# Fitting a minibinder to a GLPGLI family protein

The surface this binder covers, on a GLPGLI family protein from Winogradskyella, is mostly greasy. Strands supply methionines, branched side chains and aromatic rings, while helices and loops form a border with an acidic patch. The 66-residue minibinder lays two helices, joined by a loop, across it.

Target sequence: MKLIYSLILTACFTFAGLAQTGFYVKYNTDIQSSDEDAEMVAAMMQGSTIEVAANADKSWIQTNMGTMMTMTLEMDVKQSEATIYLTGMVGKLAYRGDPETLKDNDEDEGAPEIQFINETKDILGITCKKAISKDDSGNTSTFWYTENFKRPEGMEQMPTNVPGLCLEFSVKGEGFLMTYKAVEFNDNAQMADYKLEIPADVKIQKLEDMKNMGLGN

Starting binder: DKDRKKKKRRRKQIKILAQVFKYILFFFFPFVGFSFSKSIEEFVEKFVEKIFDAFEEAGDKPDPED

Predicted starting complex, target first:
């Protein structure tokens, strides 16, 4: 009896351990500016990072913007449940719900036009290819991506018609150039290390109520 | 006048930081497709306005012992 239960428990731990791995990427954020107003924003964003840990079932994304805020998103892909926790200068805010409630049902946007450029560069020792697009506002985005790894299903980045994992993103807007560049990458991260925990004294609001964030509440 | 110029610069800085936040959401959040919903754009702009209000209050408050 004892040996049979021990073997069953061991097999259960083995399956749970295998299901909890994924990709991890950490990006540094840089904003180069061409005017004084963009210089102030770049200073506010100094030292900002974005960390992503994701697999097919889950994503965990943490945006750290210095003293202004930290935003953490946890997504359960199969249950379609997003949890968002913000801390920083505006206090502590938490939301949970189905992200589909935030989408505009009247949107008929097609995929952006992607131009693939015959140009390469190495990021973290990985050869990346170049693509560009324009967004709905006419701003140009540049993507440096690798096909050596498939983007995890839980990790939704940029248009899906850029094949592979992006290790650098650049956007040229009015008066600024913003770049996210990967500085760490791990294709065998333990997802259990990336959990969003919300303090018990923080009220978790409905995700659809983000529309009313800070309006006198 | 100076107050009008200060308000105009503040609005421009809010718009720039809101664009930065919108691209962070666009690139990294699974519920954002190729475009923002208008509700999320309004959320981002109001959130950024509160950040700037908090910066101004911290810079404008007199020290208690002065």
């Amino acid at each position: 009896m004892k040996l049979i239960y021990s073997l069953i428990l061991t097999a259960c731990f083995t399956f749970a351990g295998l299901a909890q791995t994924g990709f991890y990427v950490k990006y540094n954020t840089d904003i180069q500016s061409s005017d004084e107003d963009a210089e102030m924003v770049a200073a506010m964003m100094q030292g900002s990072t974005i960390e992503v840990a994701a697999n097919a079932d889950k994503s965990w994304i943490q945006t750290n913007m210095g003293t202004m805020m930290t935003m953490t998103l946890e997504m359960d892909v199969k249950q379609s449940e997003a949890t968002i926790y913000l801390t920083g200068m505006v206090g502590k805010l938490a939301y949970r719900g189905d992200p589909e409630t935030l989408k505009d049902n009247d949107e008929d946007e097609g995929a952006p036009e992607i131009q693939f450029i015959n140009e390469t560069k190495d990021i973290l020792g990985i050869t990346c290819k170049k693509a560009i697009s324009k967004d709905d506002s006419g701003n140009t985005s540049t993507f440096w991506y690798t096909e050596n790894f498939k983007r995890p299903e839980g990790m939704e980045q940029m248009p899906t018609n850029v094949p592979g994992l992006c290790l650098e993103f650049s956007v040229k807007g009015e008066g600024f150039l913003m770049t996210y560049k990967a500085v760490e990458f791990n294709d065998n991260a333990q997802m259990a290390d990336y959990k969003l925990e919300i303090p018990a004294d923080v009220k978790i609001q409905k995700l659809e109520d983000m529309k009313n964030m800070g309006l006198g509440n | 006048d100076k107050d009008r110029k200060k308000k105009k610069r503040r609005r421009k800085q809010i718009k720039i930081l809101a664009q930065v936040f919108k691209y962070i959401l666009f690139f990294f959040f699974p519920f954002v497709g190729f475009s923002f919903s208008k509700s999320i754009e309004e959320f981002v702009e109001k959130f950024v306005e509160k950040i700037f209000d908090a910066f101004e209050e911290a810079g404008d408050k007199p020290d208690p012992e002065d």

Every structure and outcome here is computed, and no binding was measured. Each mutant is built on and compared with the template, the best design so far. Swaps are always in the binder.

## The loop and its flanking helices

The first mutant is Q19->K/S35->K. Binder Q19, in helix 1, rests on target F176, and loop residue S35 touches target E109. The mutant is predicted to bind far more weakly than the template. It has no reliable modelled pose, so contacts cannot explain the loss.

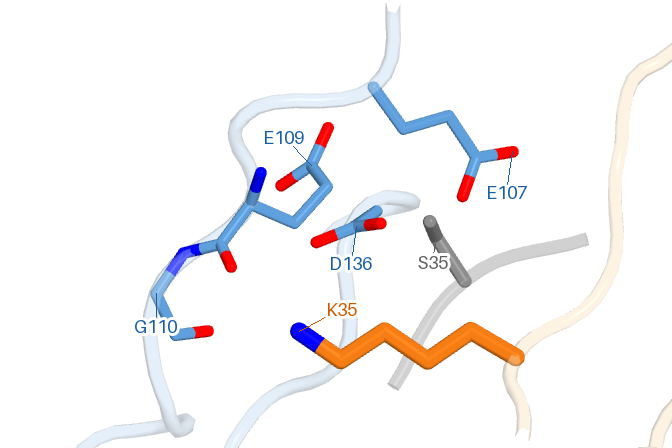
S35->K overlaid on the earlier pose near target E107, E109 and D136, with the old side chain gray, the new one orange and target residues blue. Dashes in these pictures mark polar contacts in a single prediction; only those that persist from model to model count as bonds in the text.

S35->K/F47->V pairs the same loop swap with one in helix 2, where F47 contacts target M69, L86, V90 and M213. The prediction is a gain of affinity. K35 only grazes target K103, V47 keeps M69 and L86, and binder F43 picks up target L86 and Y95. The smaller valine may let its neighbor settle in, though neither swap is isolated. K35 is tolerated here, casting suspicion on Q19->K earlier. This mutant becomes the template.

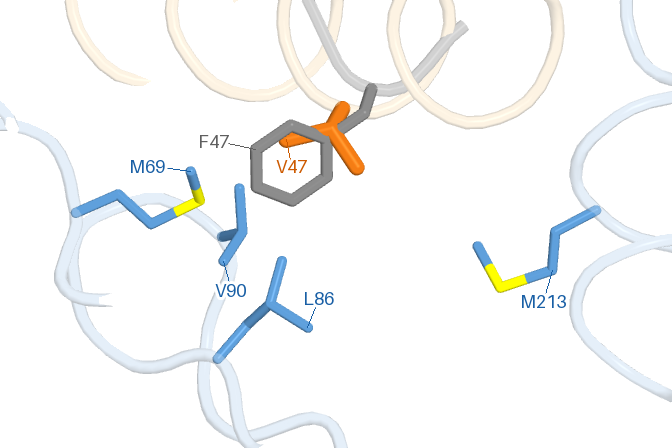
F47->V beside target M69, L86, V90 and M213.

## The aromatic end of helix 1

F27->T/F28->Q replaces adjacent rings. Binder F27 lies against target F143, M158, F169, V171 and Y180, and F28 against target Y27, I50, V52, F169 and Y180. The predicted effect is much weaker binding. The pose shifts, T27 keeps only F169, and Q28 moves toward target I61, M71 and L73, hydrogen bonding to T63. Smaller polar side chains probably leave this oily pocket underfilled.

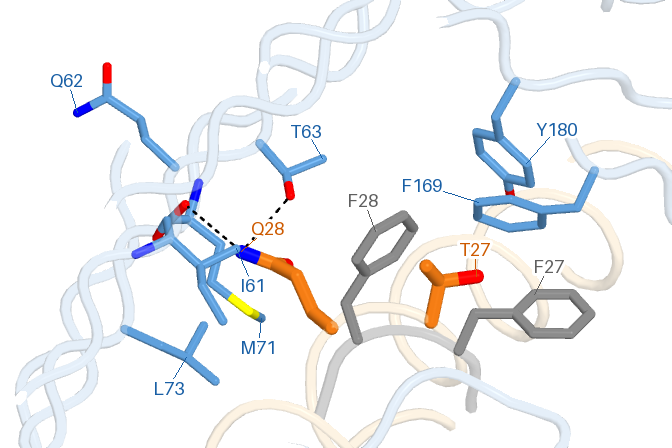
F27->T/F28->Q among target I61, T63, M71, L73, F169 and Y180.

## The far end of helix 2

In E49->Q/F55->Y, binder E49 has no lasting target contact, while F55 covers target M44, M68 and M89. The pair is a roughly neutral change for predicted binding. Q49 stays free, and Y55 keeps M44 and M89, suggesting room for a hydroxyl on this ring. The template stays.

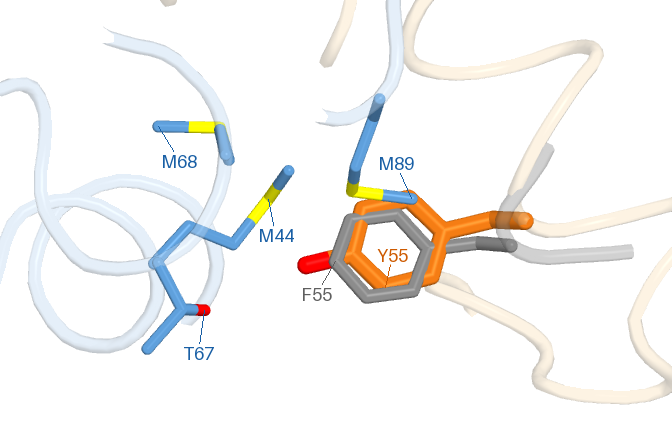
F55->Y beside target M44, M68 and M89.

## Both ends of helix 1 and the loop

F31->L/F34->G removes two rings. In the current template, binder F31 sits among target F23, V52, I61, M155 and Q157, with hydrogen bonds involving the backbone to S59 and E156. Loop residue F34 contacts target L73, A82, I84, P99 and L207. Think of the pair as a downgrade to predicted binding. L31 ends up at target M75 and P99, and G34 holds nothing. Either vacated patch could account for it.

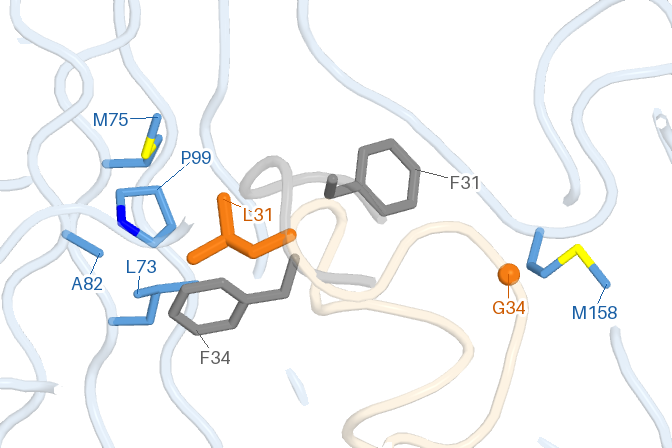
F31->L/F34->G near target L73, M75, A82 and P99, with the old binder overlaid on the new pose.

Next is K12->R/V32->A. Binder K12 forms salt bridges with target D35 and D37, and V32 touches target I61 and L73. This mutant is predicted to bind more strongly than the template. R12 keeps both bridges and adds target E174, which binder K15 now also touches, while A32 sits on target L73 and M75. Arginine's broad charged tip plausibly spans more acids, though alanine may contribute. Both swaps join the template.

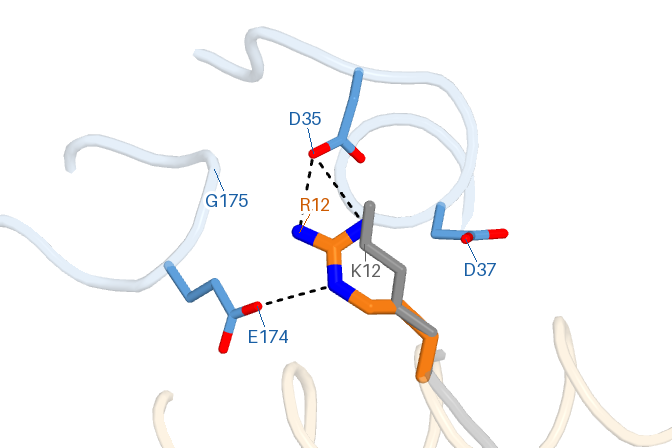
K12->R with target D35, D37 and E174.

Y23->N/G33->V changes a tyrosine that lies on target V171 and F176 and hydrogen bonds to the K172 backbone, plus a loop glycine with no steady partner. The model predicts a loss of affinity. N23 only skims V171, F176 and Y180, V33 brushes target P99 and L102, and binder R12's bridge to target E174 disappears. Asparagine is probably too short to do tyrosine's job, although valine may also strain the loop.

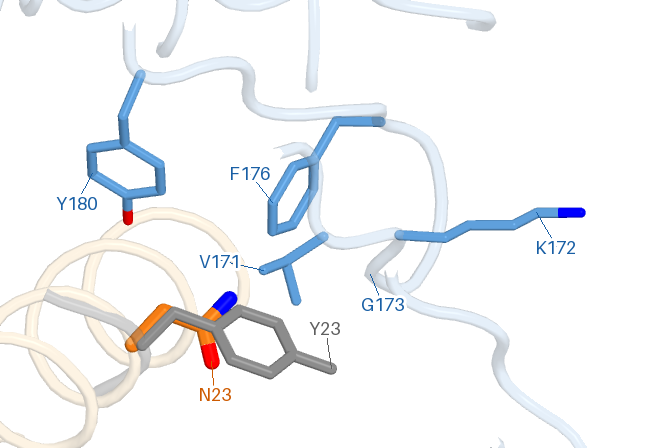
Y23->N beside target V171, K172, F176 and Y180.

## Rings against the target's strands

In F28->Q/F55->V, binder F28 starts against target Y27, I50, F169 and Y180, and F55 against target M44 and M89. Binding is expected to get much weaker. Q28 touches target I61 and hydrogen bonds to T63, and V55 keeps only M89. One hydrogen bond seems poor payment for the lost ring packing.

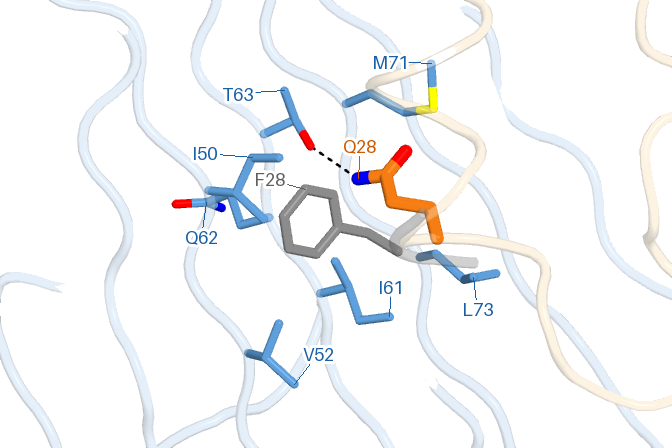
F28->Q among target I50, V52, I61 and T63.

F27->T/F34->G takes one ring from the pocket around target F143, F169 and Y180, and another from the patch around target L73, I84 and P99. Together they are a major setback for predicted binding. T27 retains just F169, G34 has no stable contact, and binder R12 and K15 lose their bridges to target E174. Two hydrophobic anchors are probably lost at once.

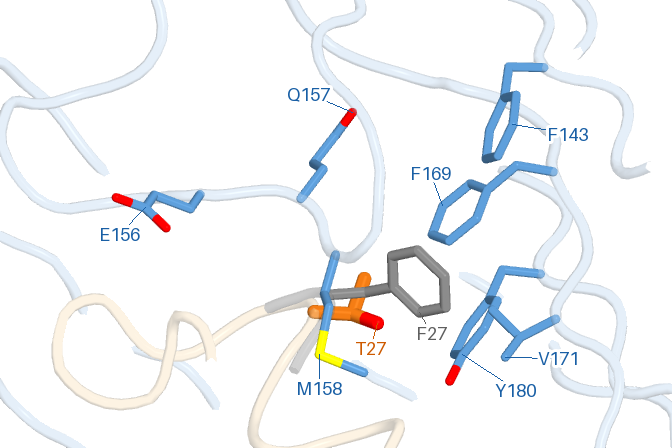
F27->T among target F143, M158, F169, V171 and Y180.

F28->Q/F34->G replaces the same loop ring along with the one facing target Y27, I50, F169 and Y180. Count this as a steep downgrade to modelled binding. The binder shifts, Q28 hydrogen bonds to target T63 and the backbones of I61 and M71, and G34 barely reaches target T160. Even these extra polar bonds apparently cannot replace buried rings.

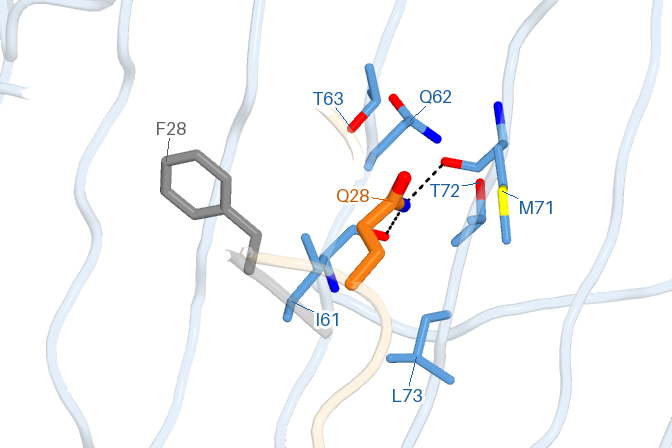
F28->Q near target I61, T63 and M71, with the old binder overlaid on the new pose.

## The charged edges

In R12->A/K46->R, binder R12 bridges target D35, D37 and E174, and K46 in helix 2 leans on target M213. The mutant is predicted to bind far less strongly than the template. A12 makes no lasting contact, R46 keeps M213 and adds target L215, and the pose moves. The missing salt bridges are the natural suspect, but R46 is not cleared.

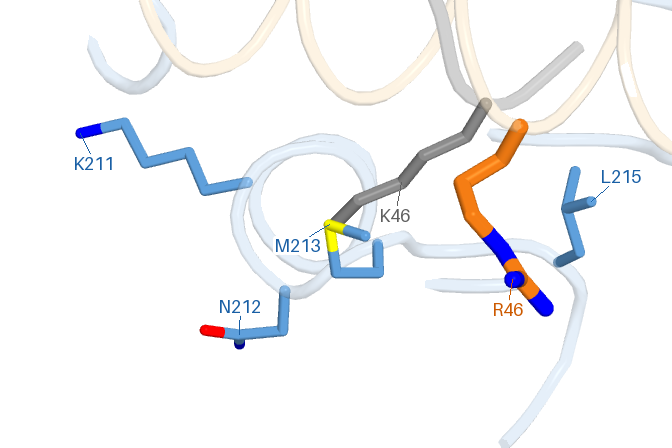
K46->R beside target M213 and L215.

D3->K/Y23->N reverses a charge that has no steady target partner and replaces the tyrosine on target V171, K172 and F176. The predicted outcome is a large loss of affinity. K3 stays free, N23 only grazes target V171 and Y180, and both bridges to target E174 go. Losing tyrosine again looks costly, though the contacts do not explain why this pairing fares worse than the earlier one.

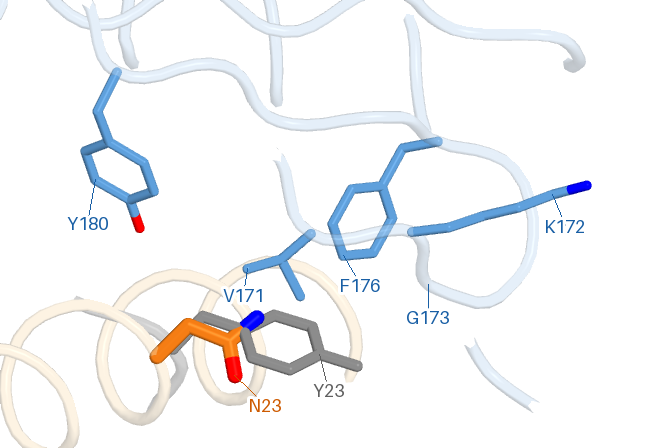
Y23->N near target V171, K172 and Y180.

## The pocket at target F169 and Y180

In Q13->I/F28->Q, binder Q13 hydrogen bonds to target D37 and touches M40, while F28 occupies the pocket. The computed result is far weaker binding. I13 touches D37 but cannot make the side-chain bond, and Q28 barely meets target Q157 in a shifted pose. Each swap seems mismatched, one greasy beside an acid and the other polar in place of a buried ring.

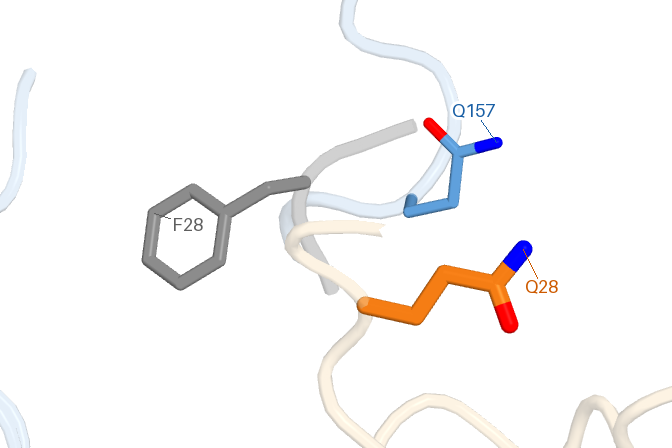
F28->Q near target Q157, with the old binder overlaid on the new pose.

F27->T/I40->A changes the pocket's other ring and a helix 2 residue that only brushes target L102 and M210. The pair is a setback for predicted binding. T27 keeps F169 and forms a backbone hydrogen bond with target M158, while A40 has no steady contact. Since I40 touched so little, the lost ring is the likelier cause.

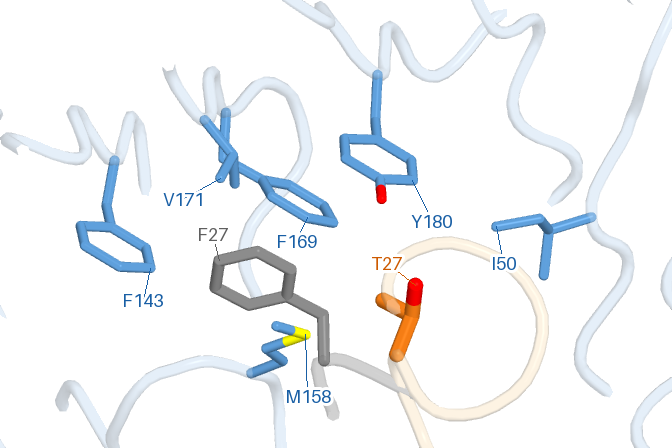
F27->T near target F143, M158, F169 and Y180.

F28->Q/E56->Q combines the swap at the ring facing target Y27, I50, F169 and Y180 with one at a glutamate that has no regular target contact. Consider it a large downgrade to computed binding. Q28 touches only target I61, and Q56 remains free. With so quiet a companion swap, this is the clearest hint that the pocket needs F28.

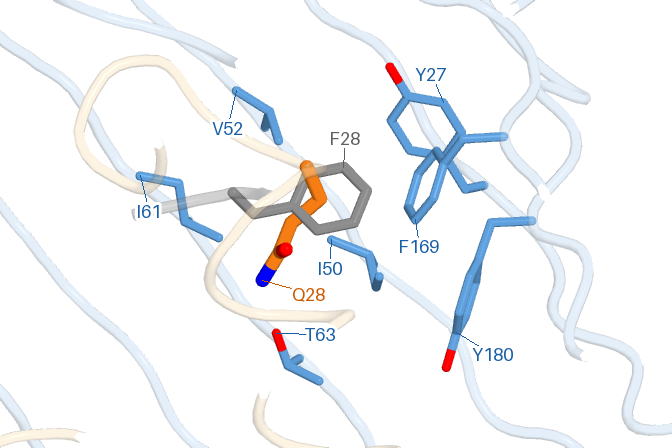
F28->Q among target Y27, I50, I61, F169 and Y180.

F28->W/K46->R puts a larger ring at that pocket position and changes the lysine on target M213. This mutant is predicted to bind much more weakly than the template. The pose shifts, and W28 leaves its predecessor's partners for a patch including target V52, I61, M155 and L165. R46 touches target M213 and G214. Tryptophan may be too bulky, but R46 has now appeared in two poor mutants and could share the blame.

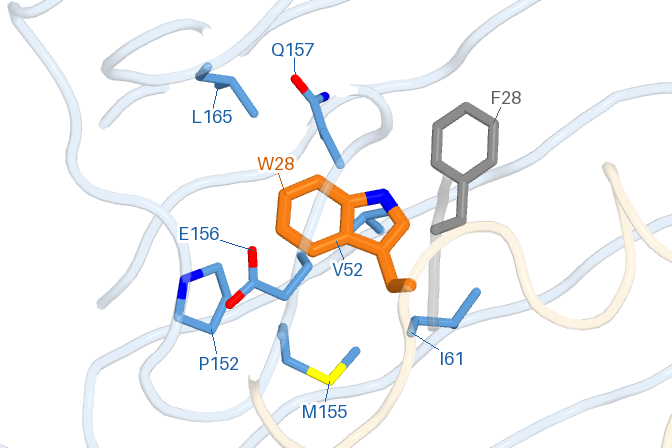
F28->W among target V52, I61, M155 and L165.

## The loop's exit and helix 2

In S37->H/S39->Y, binder S37 hydrogen bonds to the backbone of target L102, and S39 touches target L102 and K211. The predicted outcome is a large loss of affinity. H37 only grazes target E109, and Y39 keeps K211, so neither holds L102. This junction may be too tight for rings.

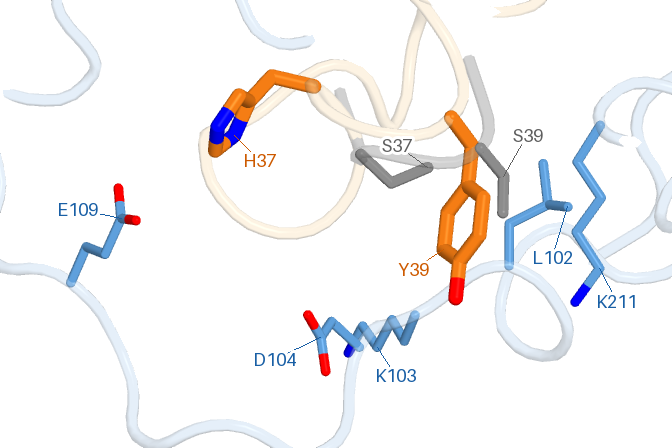
S37->H/S39->Y near target L102, E109 and K211.

I40->M/K50->E changes the residue brushing target L102 and M210, and a lysine lying on target V90 and M213. Binding is expected to get neither much stronger nor weaker. M40 settles on M210, while E50 barely reaches V90. Both positions may be forgiving, or the effects may cancel. The template stays.

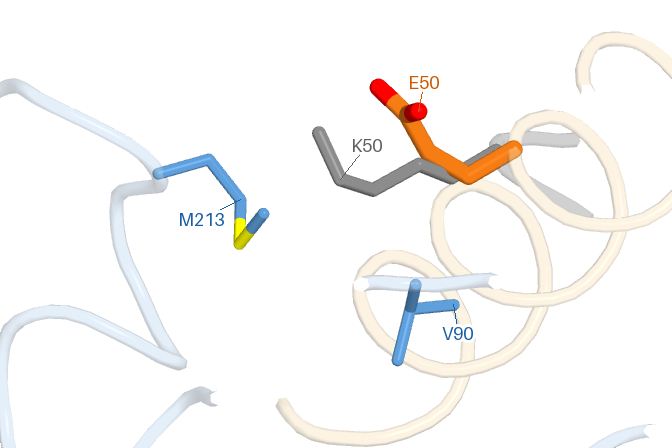
K50->E beside target V90 and M213.

## What the target wants

The best design carries K12->R/V32->A/S35->K/F47->V. It has a confidently modelled interface and is predicted to bind far better than the starting binder.

Final binder: DKDRKKKKRRRRQIKILAQVFKYILFFFFPFAGFKFSKSIEEFVEKVVEKIFDAFEEAGDKPDPED

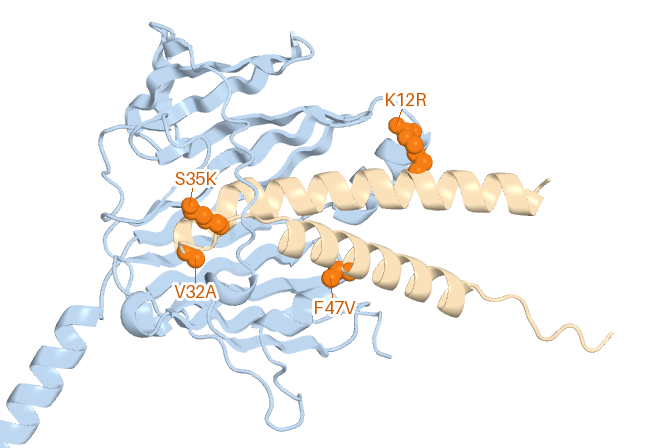
The whole final complex, with the target pale blue, the binder pale orange and the side chains that differ from the start as orange spheres.

The predictions favor a hydrophobic center built on phenylalanines at binder positions 27 and 28, against target F169 and Y180, supported by F31 and F34. They also favor tyrosine at 23, which both packs and reaches the target backbone. At the acidic edge, they prefer arginine at 12 facing target D35, D37 and E174, with glutamines kept at 13 and 19.

Smaller hydrophobic side chains appear to suit binder positions 32 and 47, as serines do 37 and 39, while 55 accepts phenylalanine or tyrosine. Because swaps came in pairs, these assignments remain inferences. The models argue against small or polar replacements for the central rings, tryptophan at 28 together with arginine at 46, bulk at the loop's exit, and stripping the charge from position 12.